# Fitting a helical minibinder to the loops of a DUF1871 family protein

This site on a DUF1871 family protein poses a mixed chemical problem. Much of it is loop, where isoleucine, valine and methionine side chains lie among backbone polar groups and acidic residues. A binder has to cover the nonpolar surface without taking water away from polar atoms and leaving them unpaired.

Target sequence: MTILEDVNEILFTKWDPIGVRGVAPADEYMSIAVEIIELCGDEADPSQIAKFLAEKRTQDMMIEMDKSTDARAAKEIAAVINARKVQ

Starting minibinder, 88 residues: SEEEARREILKDIRDLIRNKLKNPDPGTFGKSFKELVKKVKKKLPPDAPDLEKEAREFLKEARIYVLAFLHQGKKEELEAFLKFLESQ

Backbone model:
Amino acid sequence: MTILEDVNEILFTKWDPIGVRGVAPADEYMSIAVEIIELCGDEADPSQIAKFLAEKRTQDMMIEMDKSTDARAAKEIAAVINARKVQ
Amino acid sequence: SEEEARREILKDIRDLIRNKLKNPDPGTFGKSFKELVKKVKKKLPPDAPDLEKEAREFLKEARIYVLAFLHQGKKEELEAFLKFLESQ
């Protein structure tokens, strides 16, 4: 699987603020996954990703802030990105 | 005006609900919801926090009811919510 597919899967299964899991195609958040990978430099920073996810939740979706969900997803995304870039 | 903005925002929310009742396509809901949010944000006046809060609540309820319809077939509950919005 590509790094994009890995990031999208985390967004779809662990983040999903709209609640489309089970109804939408699995690639629902692929564009956000692209933006996250473009946001990250040599090392993915979980805090930077969490801020980005919170902005998407609150601004693009007008959904209530959920810091713990955004932080947990961001941590998993950063880990996947950093593991892939080392390999 | 704020009241005109409210009327237009409620219409946009009702239009999404009507569209999904007529054409229940779960694959496009996420995109449709994000487009609705874009329309609503464009119509919100600056310095209208009460209207913004109300819009957030209506958007939340619309999302919950539409998803329950698409996931579980709860059509009557969505129709009842649409009627409630029409009375607003």

All structures and binding outcomes here are computed predictions, not measured results.

The binder starts with helices 2 and 3 laid across two stretches of the target, the I18–V23 loop and the Q59–E64 segment. Each variant is compared with the parent sequence, the best design up to that point. Target residues are always identified as such, and all others belong to the binder.

## P26K, L67R and H71Y

The variant with P26K, L67R and H71Y scores far below the parent sequence. P26 in helix 2 rests on target V23, while L67 and H71 in helix 3 cover target G19, G22 and V23. Long cations may suit this uncharged patch poorly, but the variant has no reliable bound structure to inspect.

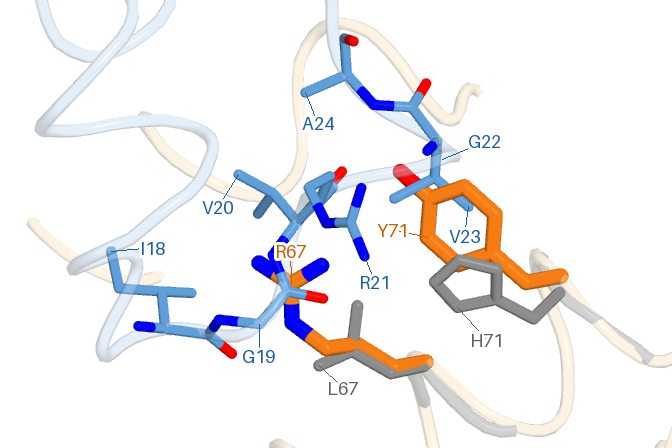
L67R and H71Y are laid onto the earlier pose by target I18–A24, with old side chains gray, new ones orange and target residues blue. Throughout, dashed lines are the polar contacts of just the one model drawn; the description keeps to bonds found in a majority of the models.

## P26Y and L67V

With P26Y and L67V, computed binding goes down sharply. Tyrosine puts a bulky ring where proline meets target V23, and valine shortens the reach toward target G19 and is a poorer helix former than leucine. Either could matter, and the binder's placement becomes uncertain.

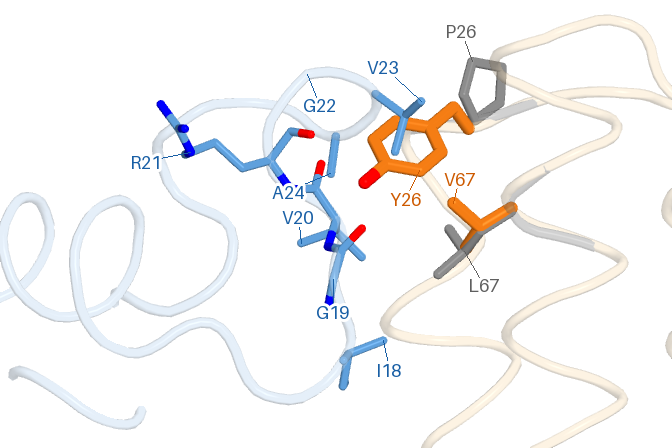
L67V and P26Y are overlaid on the earlier pose by target I18–A24.

## K34N, E52Q and R56N

K34N, E52Q and R56N together are strongly disfavored by the calculation. K34 lies against target I18 and M61 and forms a salt bridge with target E28. R56 covers target M62, which E52 only grazes. The short asparagines probably lack the reach for these contacts, though no dependable pose emerges.

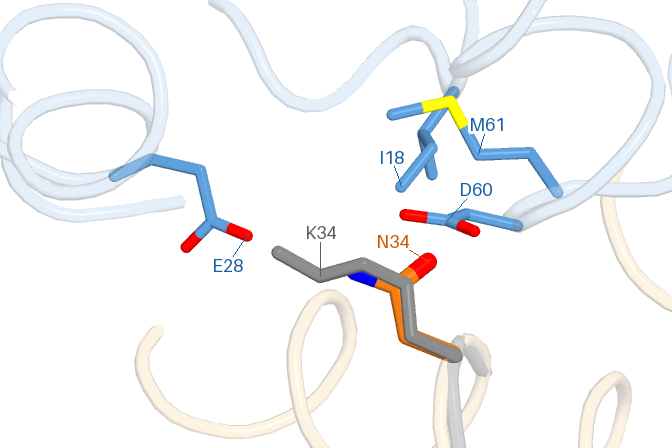
K34N is overlaid on the earlier pose near target I18, E28 and M61.

## K34I, V40I and R63F

Combining K34I, V40I and R63F gives a variant predicted to bind much worse. It removes the charge paired with target E28, adds bulk beside target M62, and replaces the arginine lying on target I18 and I63 with a ring. The complex is poorly defined, so added hydrophobicity alone does not appear to be enough.

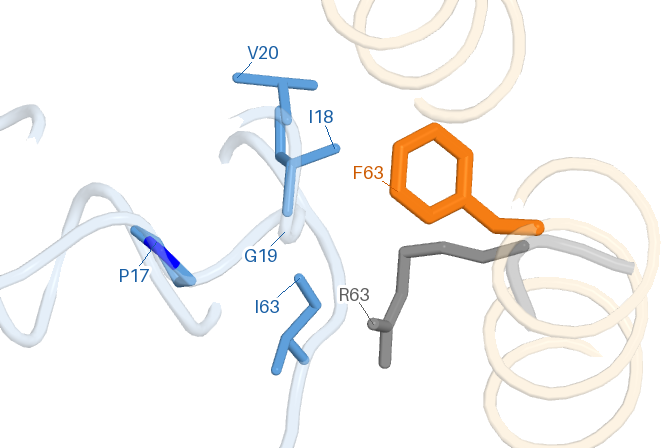
R63F is overlaid on the earlier pose near target I18 and I63.

## K34R, R56L and H71I

The K34R, R56L and H71I variant scores below the parent sequence. In principle, arginine could still pair with target E28, leucine cover target M62, and isoleucine meet target V23. The binder cannot be placed with confidence, however, and the old contacts do not explain the loss.

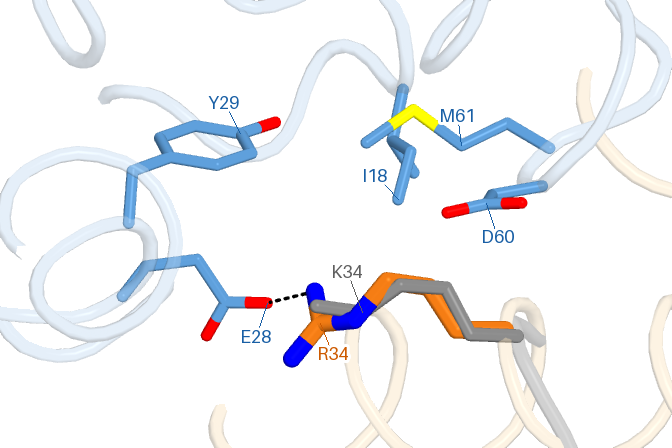
K34R is shown near target I18, E28 and M61.

## R63W and L67H

Computed binding goes down with R63W and L67H. A large, rigid indole replaces the flexible arginine on target I18 and I63, and a polar ring replaces the leucine on target G19. A mismatch of shape is plausible, but the new contacts are unresolved.

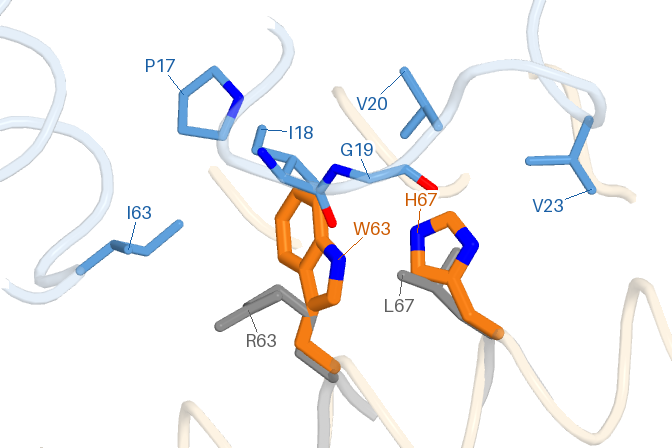
R63W and L67H are overlaid on the earlier pose near target I18, G19 and I63.

## R56W and L67W

The pair R56W and L67W is predicted to bind far worse. The original side chains lie directly against target M62 and G19, respectively. Tryptophans may hold helix 3 away from both patches, which would fit the lack of a settled pose.

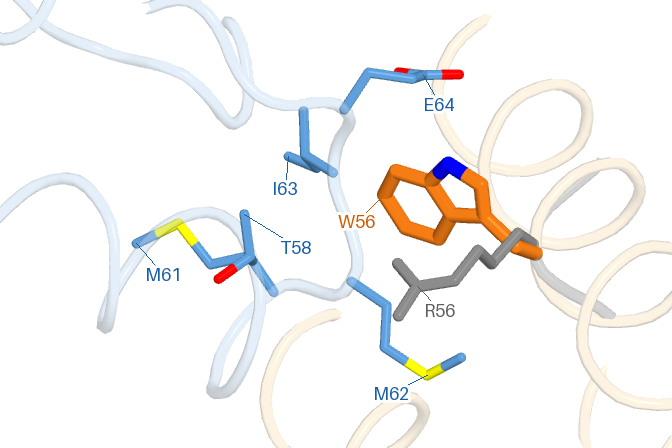
R56W is overlaid on the earlier pose near target M62 and E64.

## F33Y and L59R

F33Y with L59R is computed to be highly unfavorable. F33 contacts target I18 and M61, and L59 contacts target M62. Both mutations bring polar groups into nonpolar contacts, so I suspect a desolvation cost, though there is no trustworthy structure to confirm it.

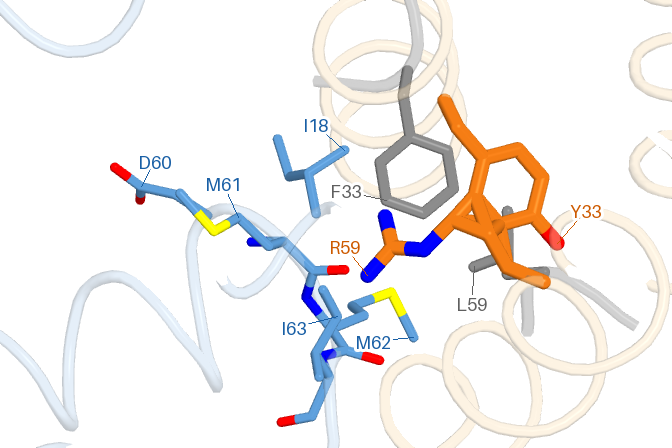
F33Y and L59R are overlaid on the earlier pose near target I18, M61 and M62.

## K41N and L67F

K41N and L67F send computed binding steeply down. K41 in helix 2 hydrogen-bonds to the side chain and backbone of target Q59 while lying along target M62. Asparagine is probably too short for both jobs, and phenylalanine may crowd target G19. The variant's pose is uncertain.

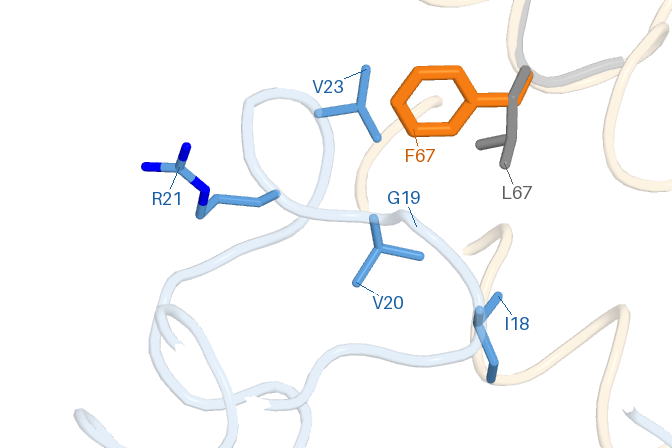
L67F is overlaid on the earlier pose near target I18, G19 and V23.

## K20H and R56K

The variant with K20H and R56K scores above the parent sequence. Position 20 in helix 1 has no persistent target contact before or after, and K56 lies on target M62 as the arginine does.

The contact changes are elsewhere. R63 and H71 gain hydrogen bonds to the backbone of target I18 and G22, respectively, and L67 reaches target V23, while K34 loses its salt bridge with target E28. Helix 3 may sit better against the loop, but neither mutation can be credited alone. Both are carried forward in the new parent sequence.

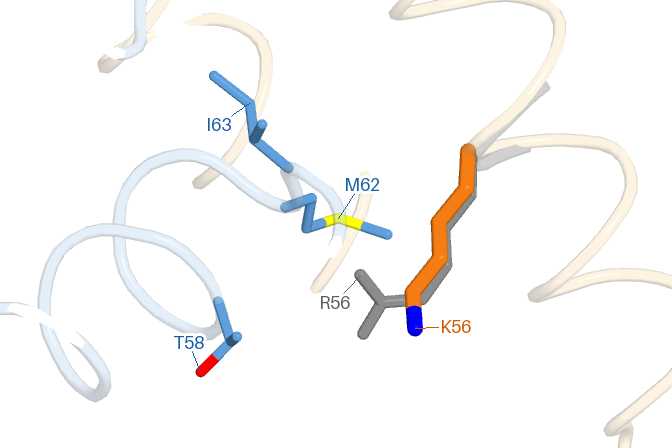
R56K is shown near target T58, M62 and I63.

## P26Y and F33L

Adding P26Y and F33L is heavily disfavored by the calculation. Leucine offers target I18 and M61 less surface than phenylalanine, and tyrosine replaces the compact proline on target V23. No clear pose results. Both variants containing P26Y fare badly, although it never appears alone.

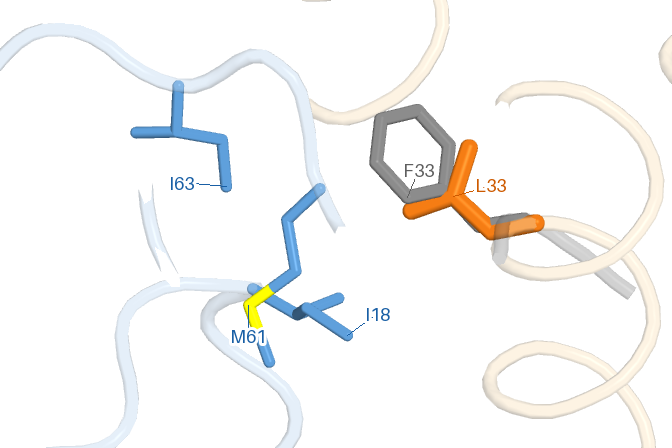
F33L is overlaid on the earlier pose near target I18, M61 and I63.

## R7K, F33R and R63Y

With R7K, F33R and R63Y, computed binding goes up sharply. Y63 keeps the arginine's contacts with target I18 and I63, adds target M61, and trades a hydrogen bond to the backbone of target I18 for one to that of target M61. R33 only brushes target I18, D60 and M61, giving up the phenylalanine's firmer contact. Position 7 in helix 1 still makes no lasting contact.

The pose also shifts. P26 leaves target V23, and F29 and K34 leave target I18. K41 gains a hydrogen bond to the backbone of target T58, and binder K56 forms a salt bridge with target E64, although K34 now approaches the like charge of target K56.

Tyrosine may suit position 63 because its ring covers nonpolar side chains while its hydroxyl can satisfy backbone. The phenylalanine and tryptophan tried there lack that hydroxyl, but no variant isolates the effect. All three mutations pass into the parent sequence.

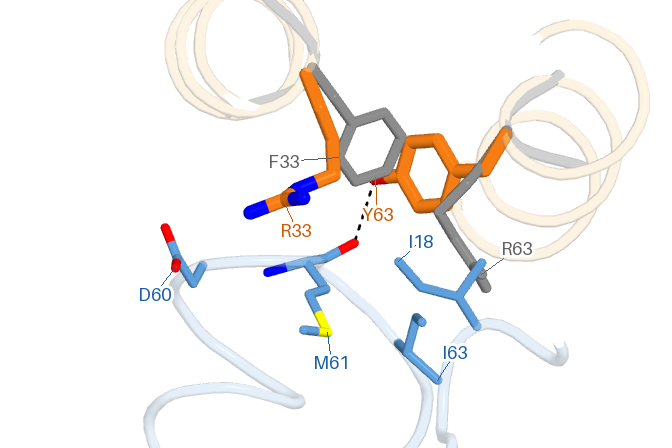
R63Y and F33R are shown near target I18, D60, M61 and I63, with the old binder laid onto the new pose.

## K41R and H71R

K41R plus H71R scores far below the new parent sequence. R41 keeps its contacts with target T58 and M62 but loses the hydrogen bonds to target Q59. R71 lies on target A24 and P25, as the histidine now does, and adds a salt bridge with target D27, while Q72 gains a hydrogen bond to the backbone of target V23. The loss at target Q59 may outweigh these gains.

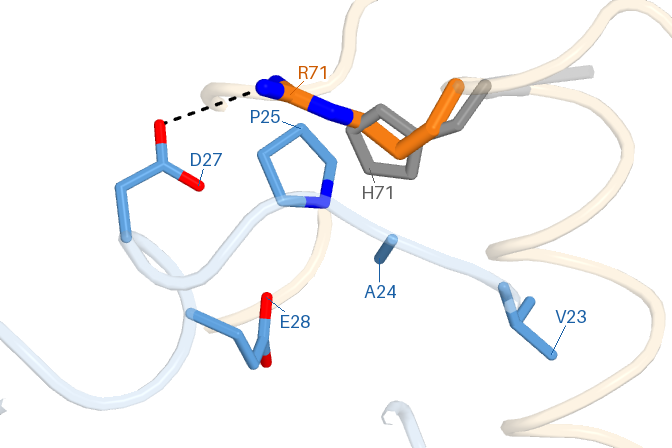
H71R is shown near target A24, P25 and D27.

## I64R and L67R

The I64R and L67R variant is predicted to bind much worse. I64 in helix 3 covers target I18 and G19, which R64 merely skims. R67 turns the leucine's glancing contacts into a firmer one with target V20 and a salt bridge with target E28.

Elsewhere, binder K56 presses against target E64, K34 moves away from target K56, and K41 loses its bond to target T58. The new ion pair apparently cannot repay the lost nonpolar cover and hydrogen bond.

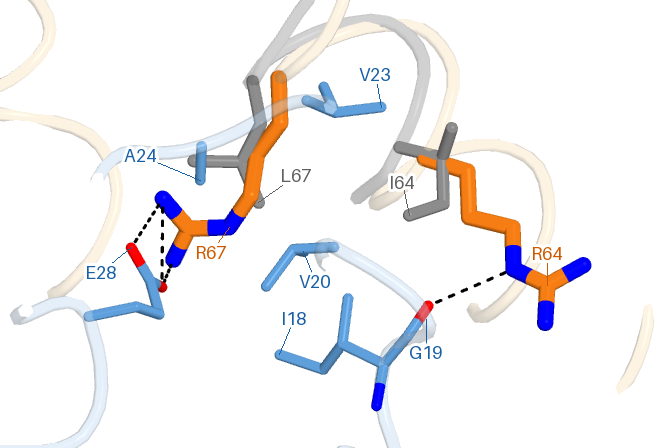
L67R and I64R are shown near target I18, G19, V20 and E28.

## L67R and H71Y

L67R with H71Y is computed to be very unfavorable. L67 lightly touches target I18, V20, V23 and E28, and H71 rests on target A24 and P25. The replacements leave no reliable pose. Every variant with L67R does poorly, which suggests trouble with charge here, though other mutations always accompany it.

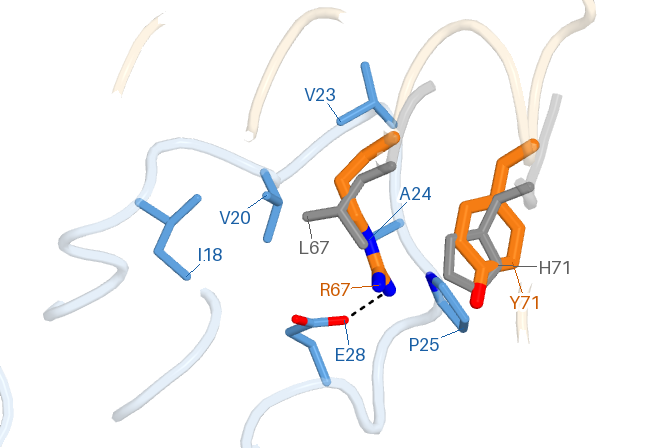
H71Y and L67R are shown near target V20, A24, P25 and E28.

## K41L, K56Y and H71F

Computed binding goes far down with K41L, K56Y and H71F. Leucine's side chain cannot make the hydrogen bonds to target T58 and Q59, tyrosine cannot keep the salt bridge with target E64, and phenylalanine removes polarity beside target A24 and P25. Losing the lysines is a likely cause, but the bound arrangement is unclear.

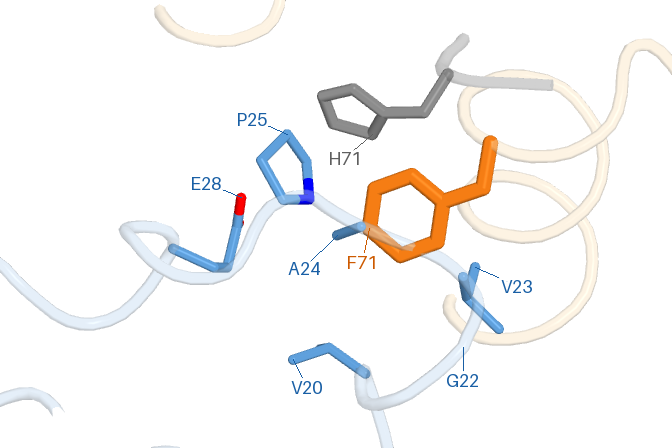
H71F is overlaid on the earlier pose near target V23, A24 and P25.

## K34P, V37A and L59H

K34P, V37A and L59H are strongly disfavored by the calculation. Proline removes the like charge near target K56 but may distort helix 2. Alanine shrinks the side chain that meets target D60, M61 and M62, and histidine puts a polar ring where leucine meets target M62. Without a dependable pose, any of these could be responsible.

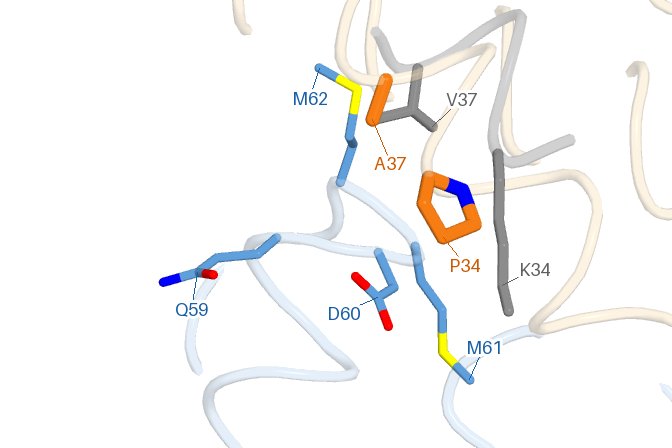
V37A and K34P are shown near target Q59–M62.

## L59M and A68K

The variant with L59M and A68K scores far below the parent sequence. M59 fails to hold the leucine's contact with target M62, while K68 settles against target V23, which alanine hardly reaches. K41 also loses its hydrogen bonds to target T58 and Q59, suggesting that the contacts around target M62 depend on one another.

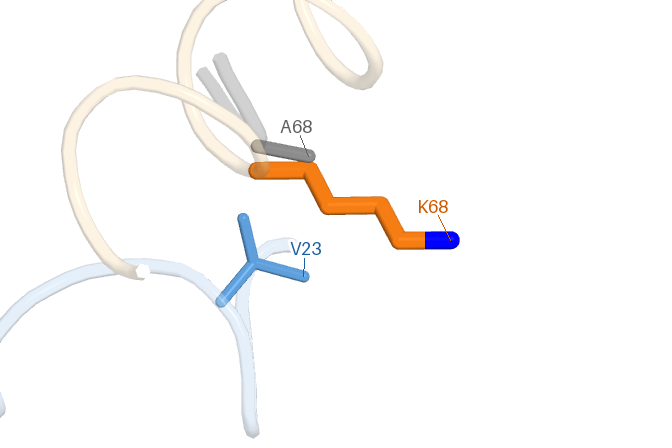
A68K is shown beside target V23.

## The design with R7K, K20H, F33R, R56K and R63Y

The best design overall carries R7K, K20H, F33R, R56K and R63Y, and is predicted to bind far better than the start, with a confidently modelled interface.

Final sequence: SEEEARKEILKDIRDLIRNHLKNPDPGTFGKSRKELVKKVKKKLPPDAPDLEKEAKEFLKEAYIYVLAFLHQGKKEELEAFLKFLESQ

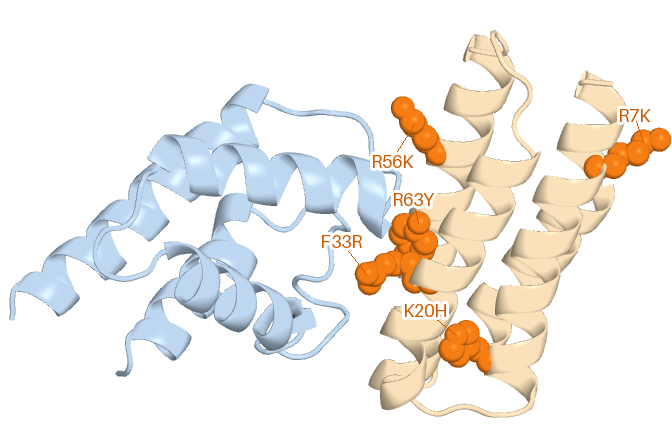
The final complex has the target in pale blue, the binder in pale orange, and side chains that differ from the start as orange spheres.

## What this target wants from a binder

The predictions favor aliphatic side chains around target M62, supplied by V37, V40 and L59, flanked by lysines that combine nonpolar contact with a polar tip. K41 hydrogen-bonds to target T58 and Q59, and binder K56 pairs with target E64. At position 63 they favor tyrosine, spanning target I18, M61 and I63 and bonding to backbone, at least alongside R33 and K7.

Along the target's P17–P25 loop, the favored design uses nonpolar I64 over target I18 and G19, and the modest ring of H71 on target A24 and P25. K60 and Q72 offer hydrogen bonds to the backbone of target P17 and G22, respectively.

Because the mutations come in groups, warnings about single positions are tentative. The predictions argue against replacing K41, L59 or L67, putting aromatic rings at position 56, or placing proline at position 34. They also disfavor gaining a salt bridge with target D27 or E28 at the cost of existing nonpolar cover or hydrogen bonds.